# Side-chain swaps in a nanobody against a stress-response A/B barrel protein

The target was a bacterial stress-response A/B barrel domain-containing protein.

Its sequence: MIKHIVLFKLADEAEGNSKTTNAAIIRQRLESLKELIPEIRKMEVLINHADAPAGNYDIMLDSEFCNLEDLEVYISHPEHQKVAAFIGKVRSERAAIDYEF

The starting nanobody, numbered sequentially along the chain: EVQLVESGGGVVQPGGSLRLSCAASGFTDRTGTMYWYRQAAGIERELIAFISYDGKAHYVDSVKGRFTISRDNSENTMYLQMNSLRAEDTGLYYCARVEKNEDSDDDDDNYIIHWGQGTLVTVSS

Structure prediction before any mutation:
């Protein structure tokens, strides 16, 4: 199994929305991909606690795939790329780790 | 220049069959997943099926059991066999591929989606 974890830091305002609204949009759009992309075994978006340090990342994607090939199917998928394009307009930072478990 | 050319569309009665083709050319990476989308009048394009290079096929629920996707890697061509056609299957059928954007190496959200021009399928009595 492959764990795909991604952290995003969001701009305070982007695309006419607050950081909080953009986080909710990202969560909804990413989690809906499970119905379109069967390679996704787990997809969960977690939001940084409102009282956590301001320097923390704002959201975390916690996802699972059978193998690296299935992860690549997800990454390159046109429906994922539509969501990724929106994220690219509203994020300031991205960090990721992929590991086998 | 990358190209995707759909063919095989036409007019068919309910319950009929059609076979669509999508010929891909100009892609430096020939191993990419290929996708079928359709667009009925007044709505967004919707994903209907896709197939990996090794032949793993995936379908949305509305076409499962009626449509079969396949590919011929030696001809760089994808097919969609559509059986038991219904009026709601009427629309423009597009194939798609993605290409990695060479201008950004640091982000896995840097794919360019290439679309064909579409082939029209009309299911009417």
């Amino acid at each position: 199994m492959i764990k795909h974890i991604v952290l995003f830091k969001l701009a305070d305002e982007a695309e006419g929305n607050s950081k909080t609204t953009n986080a909710a949009i990202i969560r909804q759009r990413l989690e809906s991909l499970k119905e379109l992309i069967p390679e996704i075994r787990k997809m969960e978006v977690l939001i940084n606690h409102a009282d956590a340090p301001a320097g923390n990342y704002d959201i975390m994607l916690d996802s699972e795939f059978c193998n690296l090939e299935d992860l690549e199917v997800y990454i390159s998928h046109p429906e994922h790329q539509k969501v990724a394009a929106f994220i690219g307009k509203v994020r300031s930072e991205r960090a990721a780790i992929d590991y086998e478990f | 220049e990358v190209q995707l050319v759909e063919s095989g569309g036409g007019v068919v009665q309910p319950g009929g069959s059609l076979r669509l083709s999508c010929a891909a050319s100009g892609f430096t990476d020939r191993t990419g997943t290929m996708y079928w989308y359709r667009q009925a009048a007044g709505i967004e394009r919707e994903l209907i099926a896709f197939i990996s290079y090794d032949g793993k096929a995936h379908y949305v629920d509305s076409v499962k059991g009626r449509f079969t996707i396949s590919r011929d890697n030696s001809e760089n061509t994808m097919y969609l066999q559509m059986n038991s056609l219904r009026a709601e299957d009427t629309g423009l059928y597009y194939c798609a591929r993605v290409e990695k954007n060479e201008d950004s190496d640091d982000d896995d959200d840097n794919y360019i989606i290439h679309w064909g021009q579409g082939t029209l399928v009309t299911v009417s009595s």

Every structure and binding outcome here was predicted by computer, and none was measured.

1. The first candidate had leucine in place of Ser52, in the binder's CDR2, and was predicted to bind far less strongly than the starting design, our baseline. The serine had no steady contact with the target, and with leucine the nanobody could not be placed reliably. A larger side chain may have been hard to accommodate in this setting, but the contacts offered no explanation.

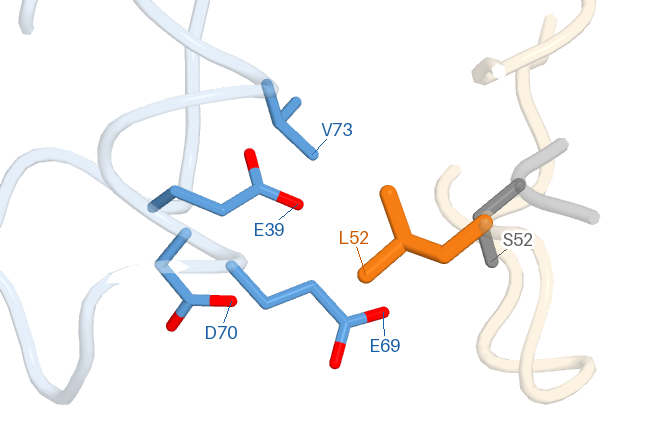
Leucine in place of Ser52, with the old side chain gray, the new one orange, and target residues Glu39, Glu69, Asp70 and Val73 blue. The close-ups each come from a single predicted structure, whose polar contacts are dashed; the description keeps to bonds found in a majority of the models.

2. Next came leucine in place of Tyr35, in CDR1, and glutamate in place of Asp108, in CDR3. Relative to the baseline, the pair greatly weakened the predicted association. Tyr35 had rested against the target's His77 and Pro78. Asp108 had touched target Ile75, formed a salt bridge with Arg94 and made a backbone hydrogen bond to Gln81. No dependable complex emerged, and either swap could have been responsible.

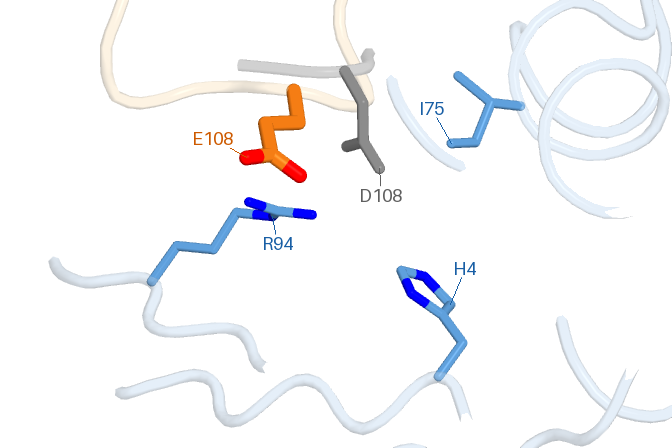
Glutamate in place of Asp108, shown with target residues His4, Ile75 and Arg94.

3. For valine in place of Tyr111, in CDR3, the computed consequence for complex formation was a large loss against the baseline. The tyrosine had hydrogen-bonded to the target's Glu72 and lain across Ile75, Ser76 and Gln81, with a backbone hydrogen bond to that glutamine. Valine has neither the reach nor the hydroxyl, which may be why this candidate found no convincing position.

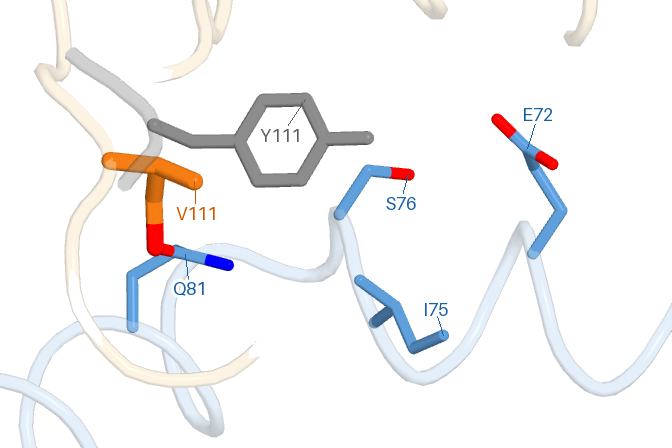
Valine in place of Tyr111, beside target residues Glu72, Ile75, Ser76 and Gln81.

4. Here's what phenylalanine in place of Ile113 did to the baseline: it sharply lowered predicted affinity. This CDR3 isoleucine had sat against the target's Pro78, and after the swap the binding arrangement was uncertain. Both side chains are hydrophobic, so the likely problem was shape, with a broad, rigid ring fitting poorly where a compact branched group had been.

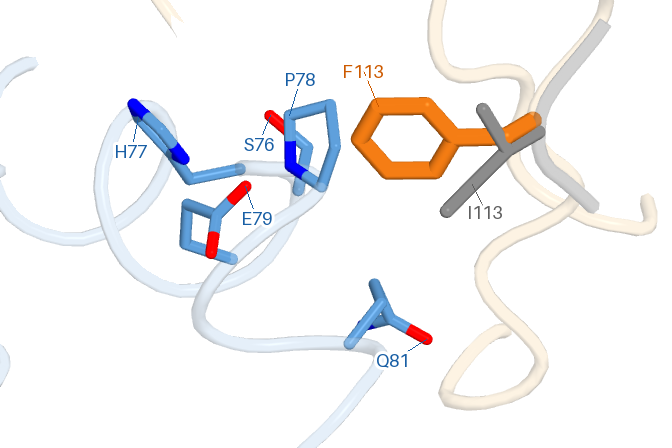
Phenylalanine in place of Ile113, overlaid on the baseline's pose, with target residues Ser76, His77, Pro78, Glu79 and Gln81.

5. With methionine in place of Val98 and lysine in place of Tyr111, both in CDR3, the candidate was modelled as far inferior to the baseline. Val98 had nestled against the target's Ser76 and Pro78, while Tyr111 had spanned Glu72 to Gln81. Long, flexible side chains may have matched those surfaces poorly, but there was no trustworthy structure in which to check.

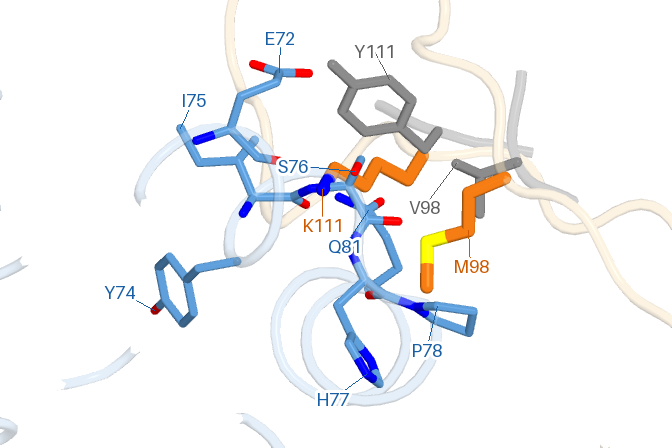
Lysine in place of Tyr111 and methionine in place of Val98, overlaid on the baseline's pose, with target residues including Glu72, Ser76, Pro78 and Gln81.

6. Carrying glutamine in place of Tyr35 and isoleucine in place of Asp107, the next candidate was expected to be a much weaker binder than the baseline. It gave up both the ring that met target His77 and Pro78 and the CDR3 charge that paired with target Arg91 and Arg94. Its placement was unresolved, and the cost could not be divided between the swaps.

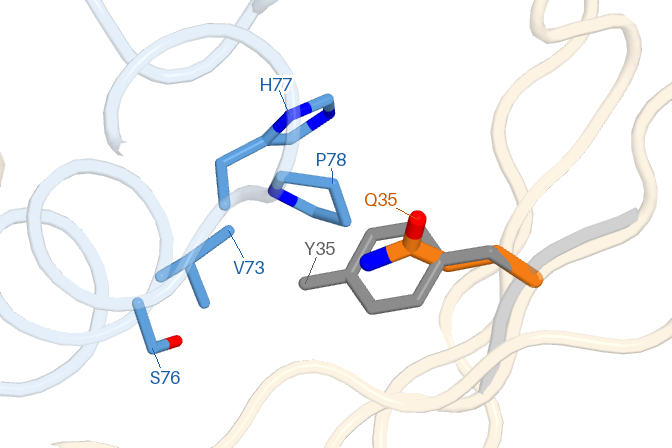
Glutamine in place of Tyr35, overlaid on the baseline's pose, with target residues Val73, Ser76, His77 and Pro78.

7. Binding was then assessed for tyrosine in place of Phe50, in CDR2, together with leucine in place of Val98; this candidate was predicted to bind far less strongly than the baseline. Phe50 had leaned on the target's Pro38 and His77, and Val98 on its Ser76 and Pro78. Both swaps added bulk near the same stretch of target, so crowding was plausible, though no reliable complex showed it.

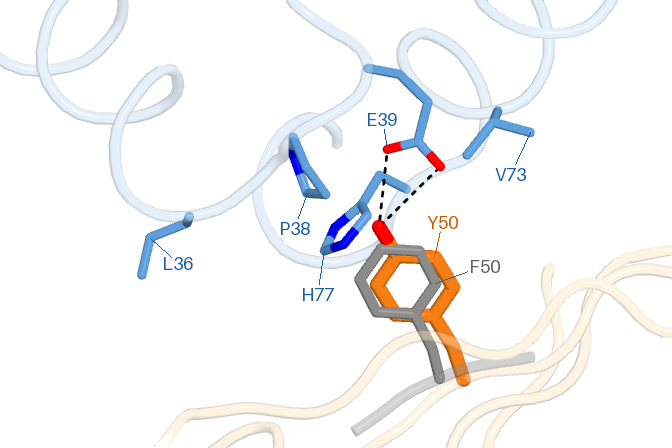
Tyrosine in place of Phe50, among target residues Leu36, Pro38, Glu39, Val73 and His77.

8. Relative to the baseline, leucine in place of Tyr35 and lysine in place of His58 severely weakened the modelled association. His58, in CDR2, had touched the target's Pro38 and hydrogen-bonded to Glu39. You might expect lysine to suit a glutamate, but the binder also lost its aromatic ring against target His77 and Pro78. With no settled binding geometry, the lysine could not be judged separately.

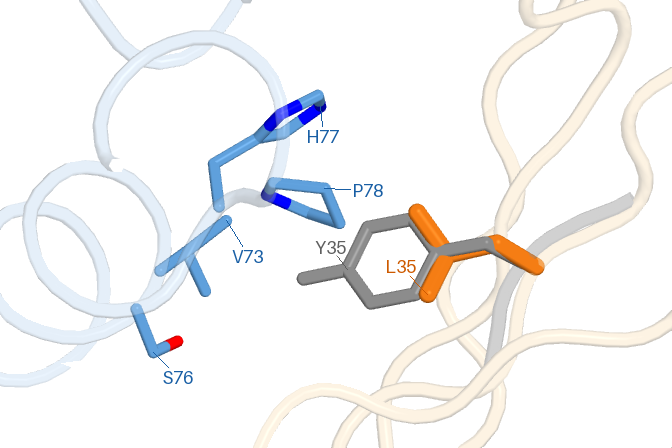
Leucine in place of Tyr35, superimposed on the baseline's pose, with target residues Val73, Ser76, His77 and Pro78.

9. For glycine in place of Asp107 and proline in place of Ile113, the predicted result was a large loss in complex formation compared with the baseline. The swaps removed the side chains that had paired with target Arg91 and Arg94 and rested on target Pro78. Glycine loosens a backbone and proline restricts it, so CDR3 may also have changed shape, but the complex was too uncertain to tell.

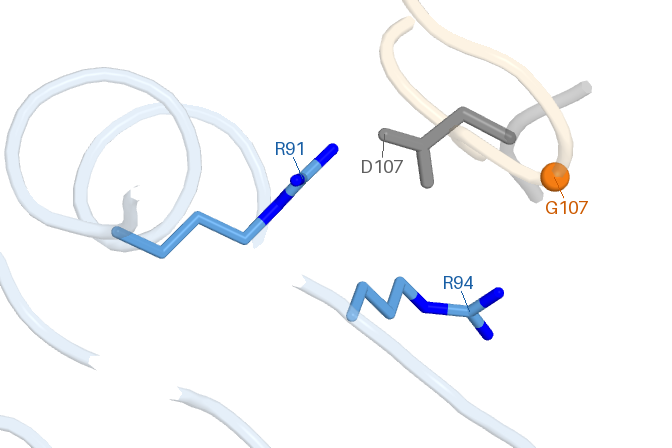
Glycine in place of Asp107, with target residues Arg91 and Arg94.

10. Here's what proline in place of Asp107 did to the baseline: it greatly raised predicted affinity. The salt bridges to target Arg91 and Arg94 gave way to proline resting against Arg94. Nearby, binder Asp109 reached target Ala85, and binder Asn110 gained a backbone hydrogen bond to Gln81. Binder Asp54 no longer sat near the like charge of target Glu69, although binder Lys56 lost its salt bridge to Asp70 and binder Tyr111 its contact with Ile75. Proline may have held the loop in a shape that suited the target's helix. This candidate became the baseline.

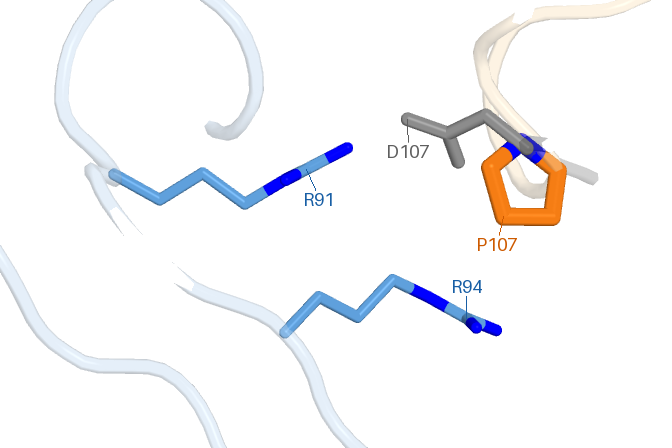
Proline in place of Asp107, with target residues Arg91 and Arg94.

11. With isoleucine in place of Val98 and leucine in place of Tyr111, the binder was computed to be far inferior to the new baseline. Val98 had touched target Pro78, and Tyr111 had engaged target Glu72, Ser76 and Gln81. No credible arrangement remained. Leucine cannot replace a side-chain hydrogen bond to glutamate, but the extra bulk at binder position 98 could also have mattered.

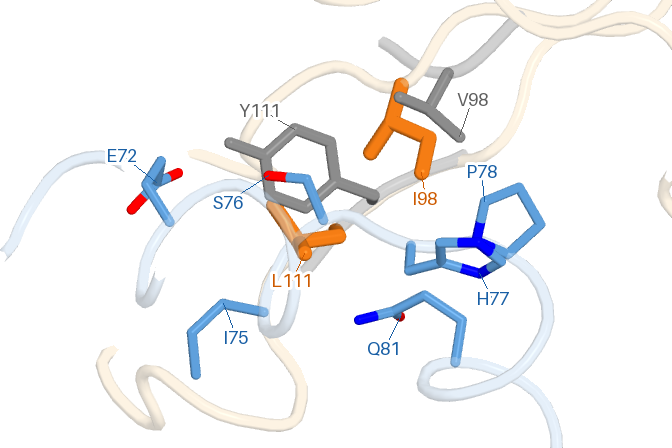
Leucine in place of Tyr111 and isoleucine in place of Val98, with target residues including Glu72, Ser76, Pro78 and Gln81.

12. Carrying arginine in place of Lys56, in CDR2, the candidate was expected to bind about as well as the baseline. The lysine by then had no lasting partner, whereas arginine formed a salt bridge with the target's Glu39. Such a pair can cost as much in lost hydration as it returns in attraction, which may have happened here. The baseline kept its lysine.

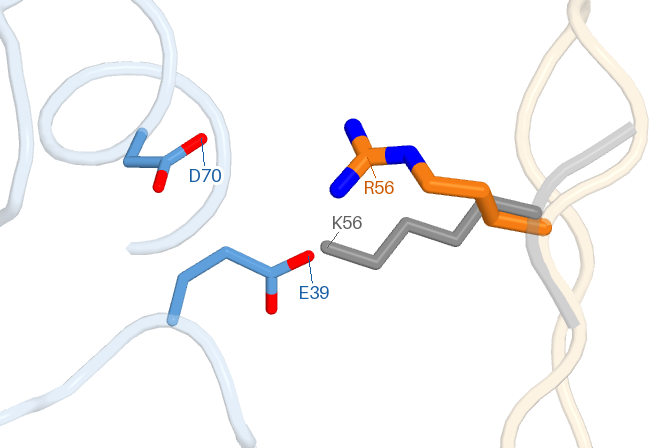
Arginine in place of Lys56, near target residues Glu39 and Asp70.

13. Binding was next assessed for tyrosine in place of Phe50 with asparagine in place of Asp109; this candidate was predicted to bind more strongly than the baseline. Tyr50 kept the ring contacts with target Pro38 and His77 and added packing and a hydrogen bond to Glu39. Binder His58 also settled against that glutamate, while framework Leu47 lost touch with target Glu79. In CDR3, Asn109 lay against target Ala84 and Ala85 as aspartate had. The new hydroxyl, the removal of a charge beside the alanines, or both may have helped. Both swaps joined the baseline.

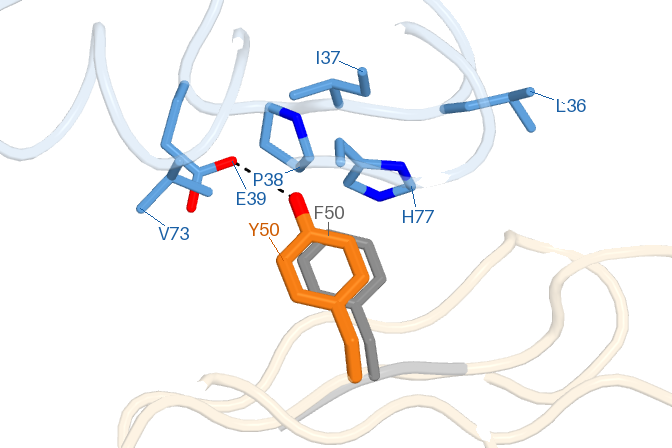
Tyrosine in place of Phe50, among target residues Leu36, Ile37, Pro38, Glu39, Val73 and His77.

14. Relative to that baseline, glutamate in place of Asp108 and glycine in place of Asn109 weakened the predicted association. Glu108 kept the salt bridge to target Arg94, touched His80 and hydrogen-bonded to His4. However, binder residues 108 and 110 lost their backbone hydrogen bonds to target Gln81, and Gly109 only grazed Gln81 and Ala84. The new contacts apparently did not repay a looser fit along the helix, and neither swap was kept.

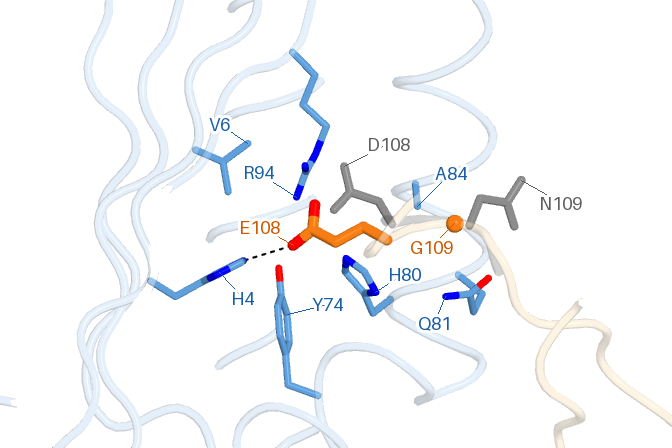
Glutamate in place of Asp108 and glycine in place of Asn109, with target residues including His4, His80, Gln81, Ala84 and Arg94.

15. For tyrosine in place of Asp108, the modelled consequence for complex formation was a large loss against the baseline. Tyrosine preserved the backbone hydrogen bond to target Gln81 and still lay against Arg94, but the salt bridge was gone. Because this swap came alone, it suggested that a compact, negatively charged side chain mattered beside that arginine.

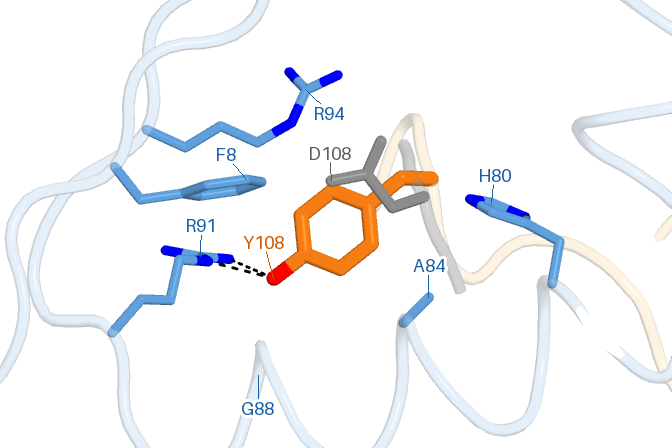
Tyrosine in place of Asp108, with target residues Phe8, His80, Ala84, Gly88, Arg91 and Arg94.

16. Here's what leucine in place of Tyr35 and methionine in place of Asp106 did to the baseline: they steeply lowered predicted affinity. The nanobody sat differently on the target, with Leu35 meeting Val73 whereas tyrosine had met His77 and Pro78. In CDR3, Asp106 had formed a salt bridge with target Arg91, and methionine found no consistent partner. Either loss might have prompted the shift.

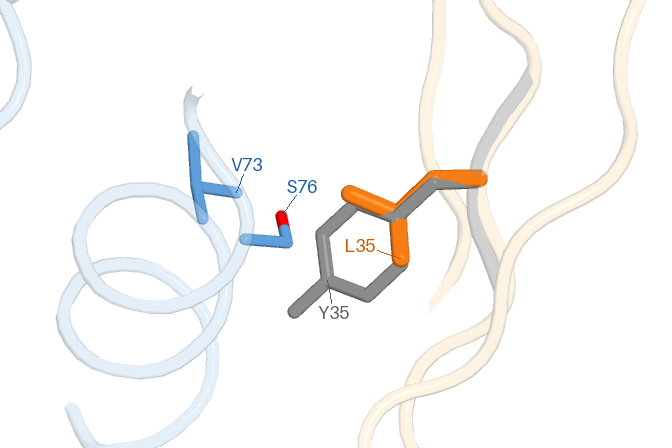
Leucine in place of Tyr35, with the baseline binder overlaid on the candidate's pose, beside target residues Val73 and Ser76.

17. With leucine in place of Ser52 and tyrosine in place of Asn109, the candidate was predicted to be a better binder than the baseline. Leu52 rested on the target's Val73, where serine had made no steady contact, and Tyr109 covered target Gln81 as well as Ala84 and Ala85. Both plausibly buried more nonpolar surface, and both were kept. The same leucine had fared very badly alone in the starting design, so either its effect depended on its surroundings or the tyrosine outweighed its cost.

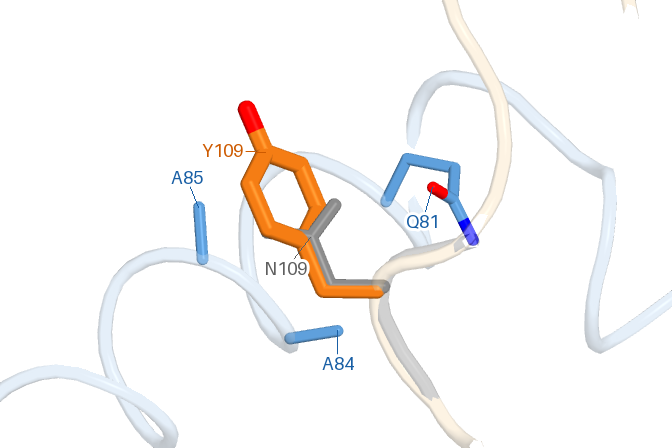
Tyrosine in place of Asn109, beside target residues Gln81, Ala84 and Ala85.

That last candidate was the best of the series. It carried Tyr50, Leu52, Pro107 and Tyr109, had a confidently modelled interface, and was predicted to bind far more strongly than the starting design.

Its sequence: EVQLVESGGGVVQPGGSLRLSCAASGFTDRTGTMYWYRQAAGIERELIAYILYDGKAHYVDSVKGRFTISRDNSENTMYLQMNSLRAEDTGLYYCARVEKNEDSDDPDYNYIIHWGQGTLVTVSS

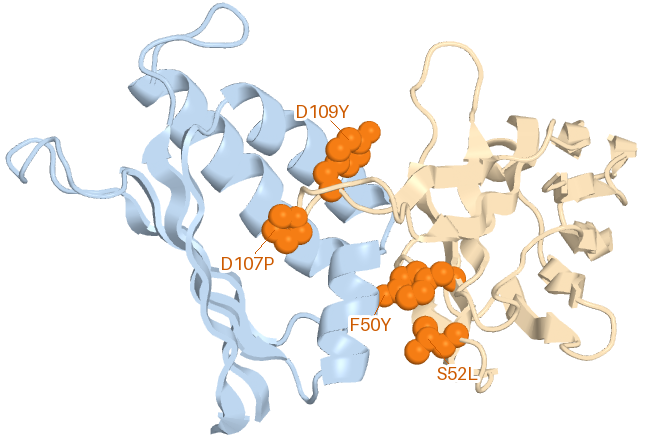
The whole final complex, with the target pale blue, the binder pale orange, and the side chains that differ from the start as orange spheres.

So what did this target want from a binder? In CDR3, the predictions favored proline at 107, aspartate at 108 to pair with target Arg94, and tyrosine at 111 to reach target Glu72 while lying along Ser76 and Gln81. They also favored isoleucine over phenylalanine at 113, against target Pro78. Each of those preferences was supported by a swap made alone.

The remaining preferences came from paired swaps and were less certain. The predictions favored tyrosine at binder position 35 and a small valine at 98, both against target Pro78, with binder Tyr50 and His58 offering rings to target Pro38 and hydrogen bonds to Glu39. They also favored an acid at 106 facing target Arg91, and an uncharged side chain at 109 large enough to cover target Ala84 and Ala85. Leucine at 52, against target Val73, was favored only in company with other swaps.

The changes to avoid, by these predictions, were removing the binder's rings at 35 or 111, enlarging 98 or 113, replacing Asp108, and disturbing the backbone hydrogen bonds to target Gln81. Salt bridges had to be judged one by one: the modelled binder improved when it gave them up at 107, suffered when it lost one at 108, and stayed about level when it gained one at 56.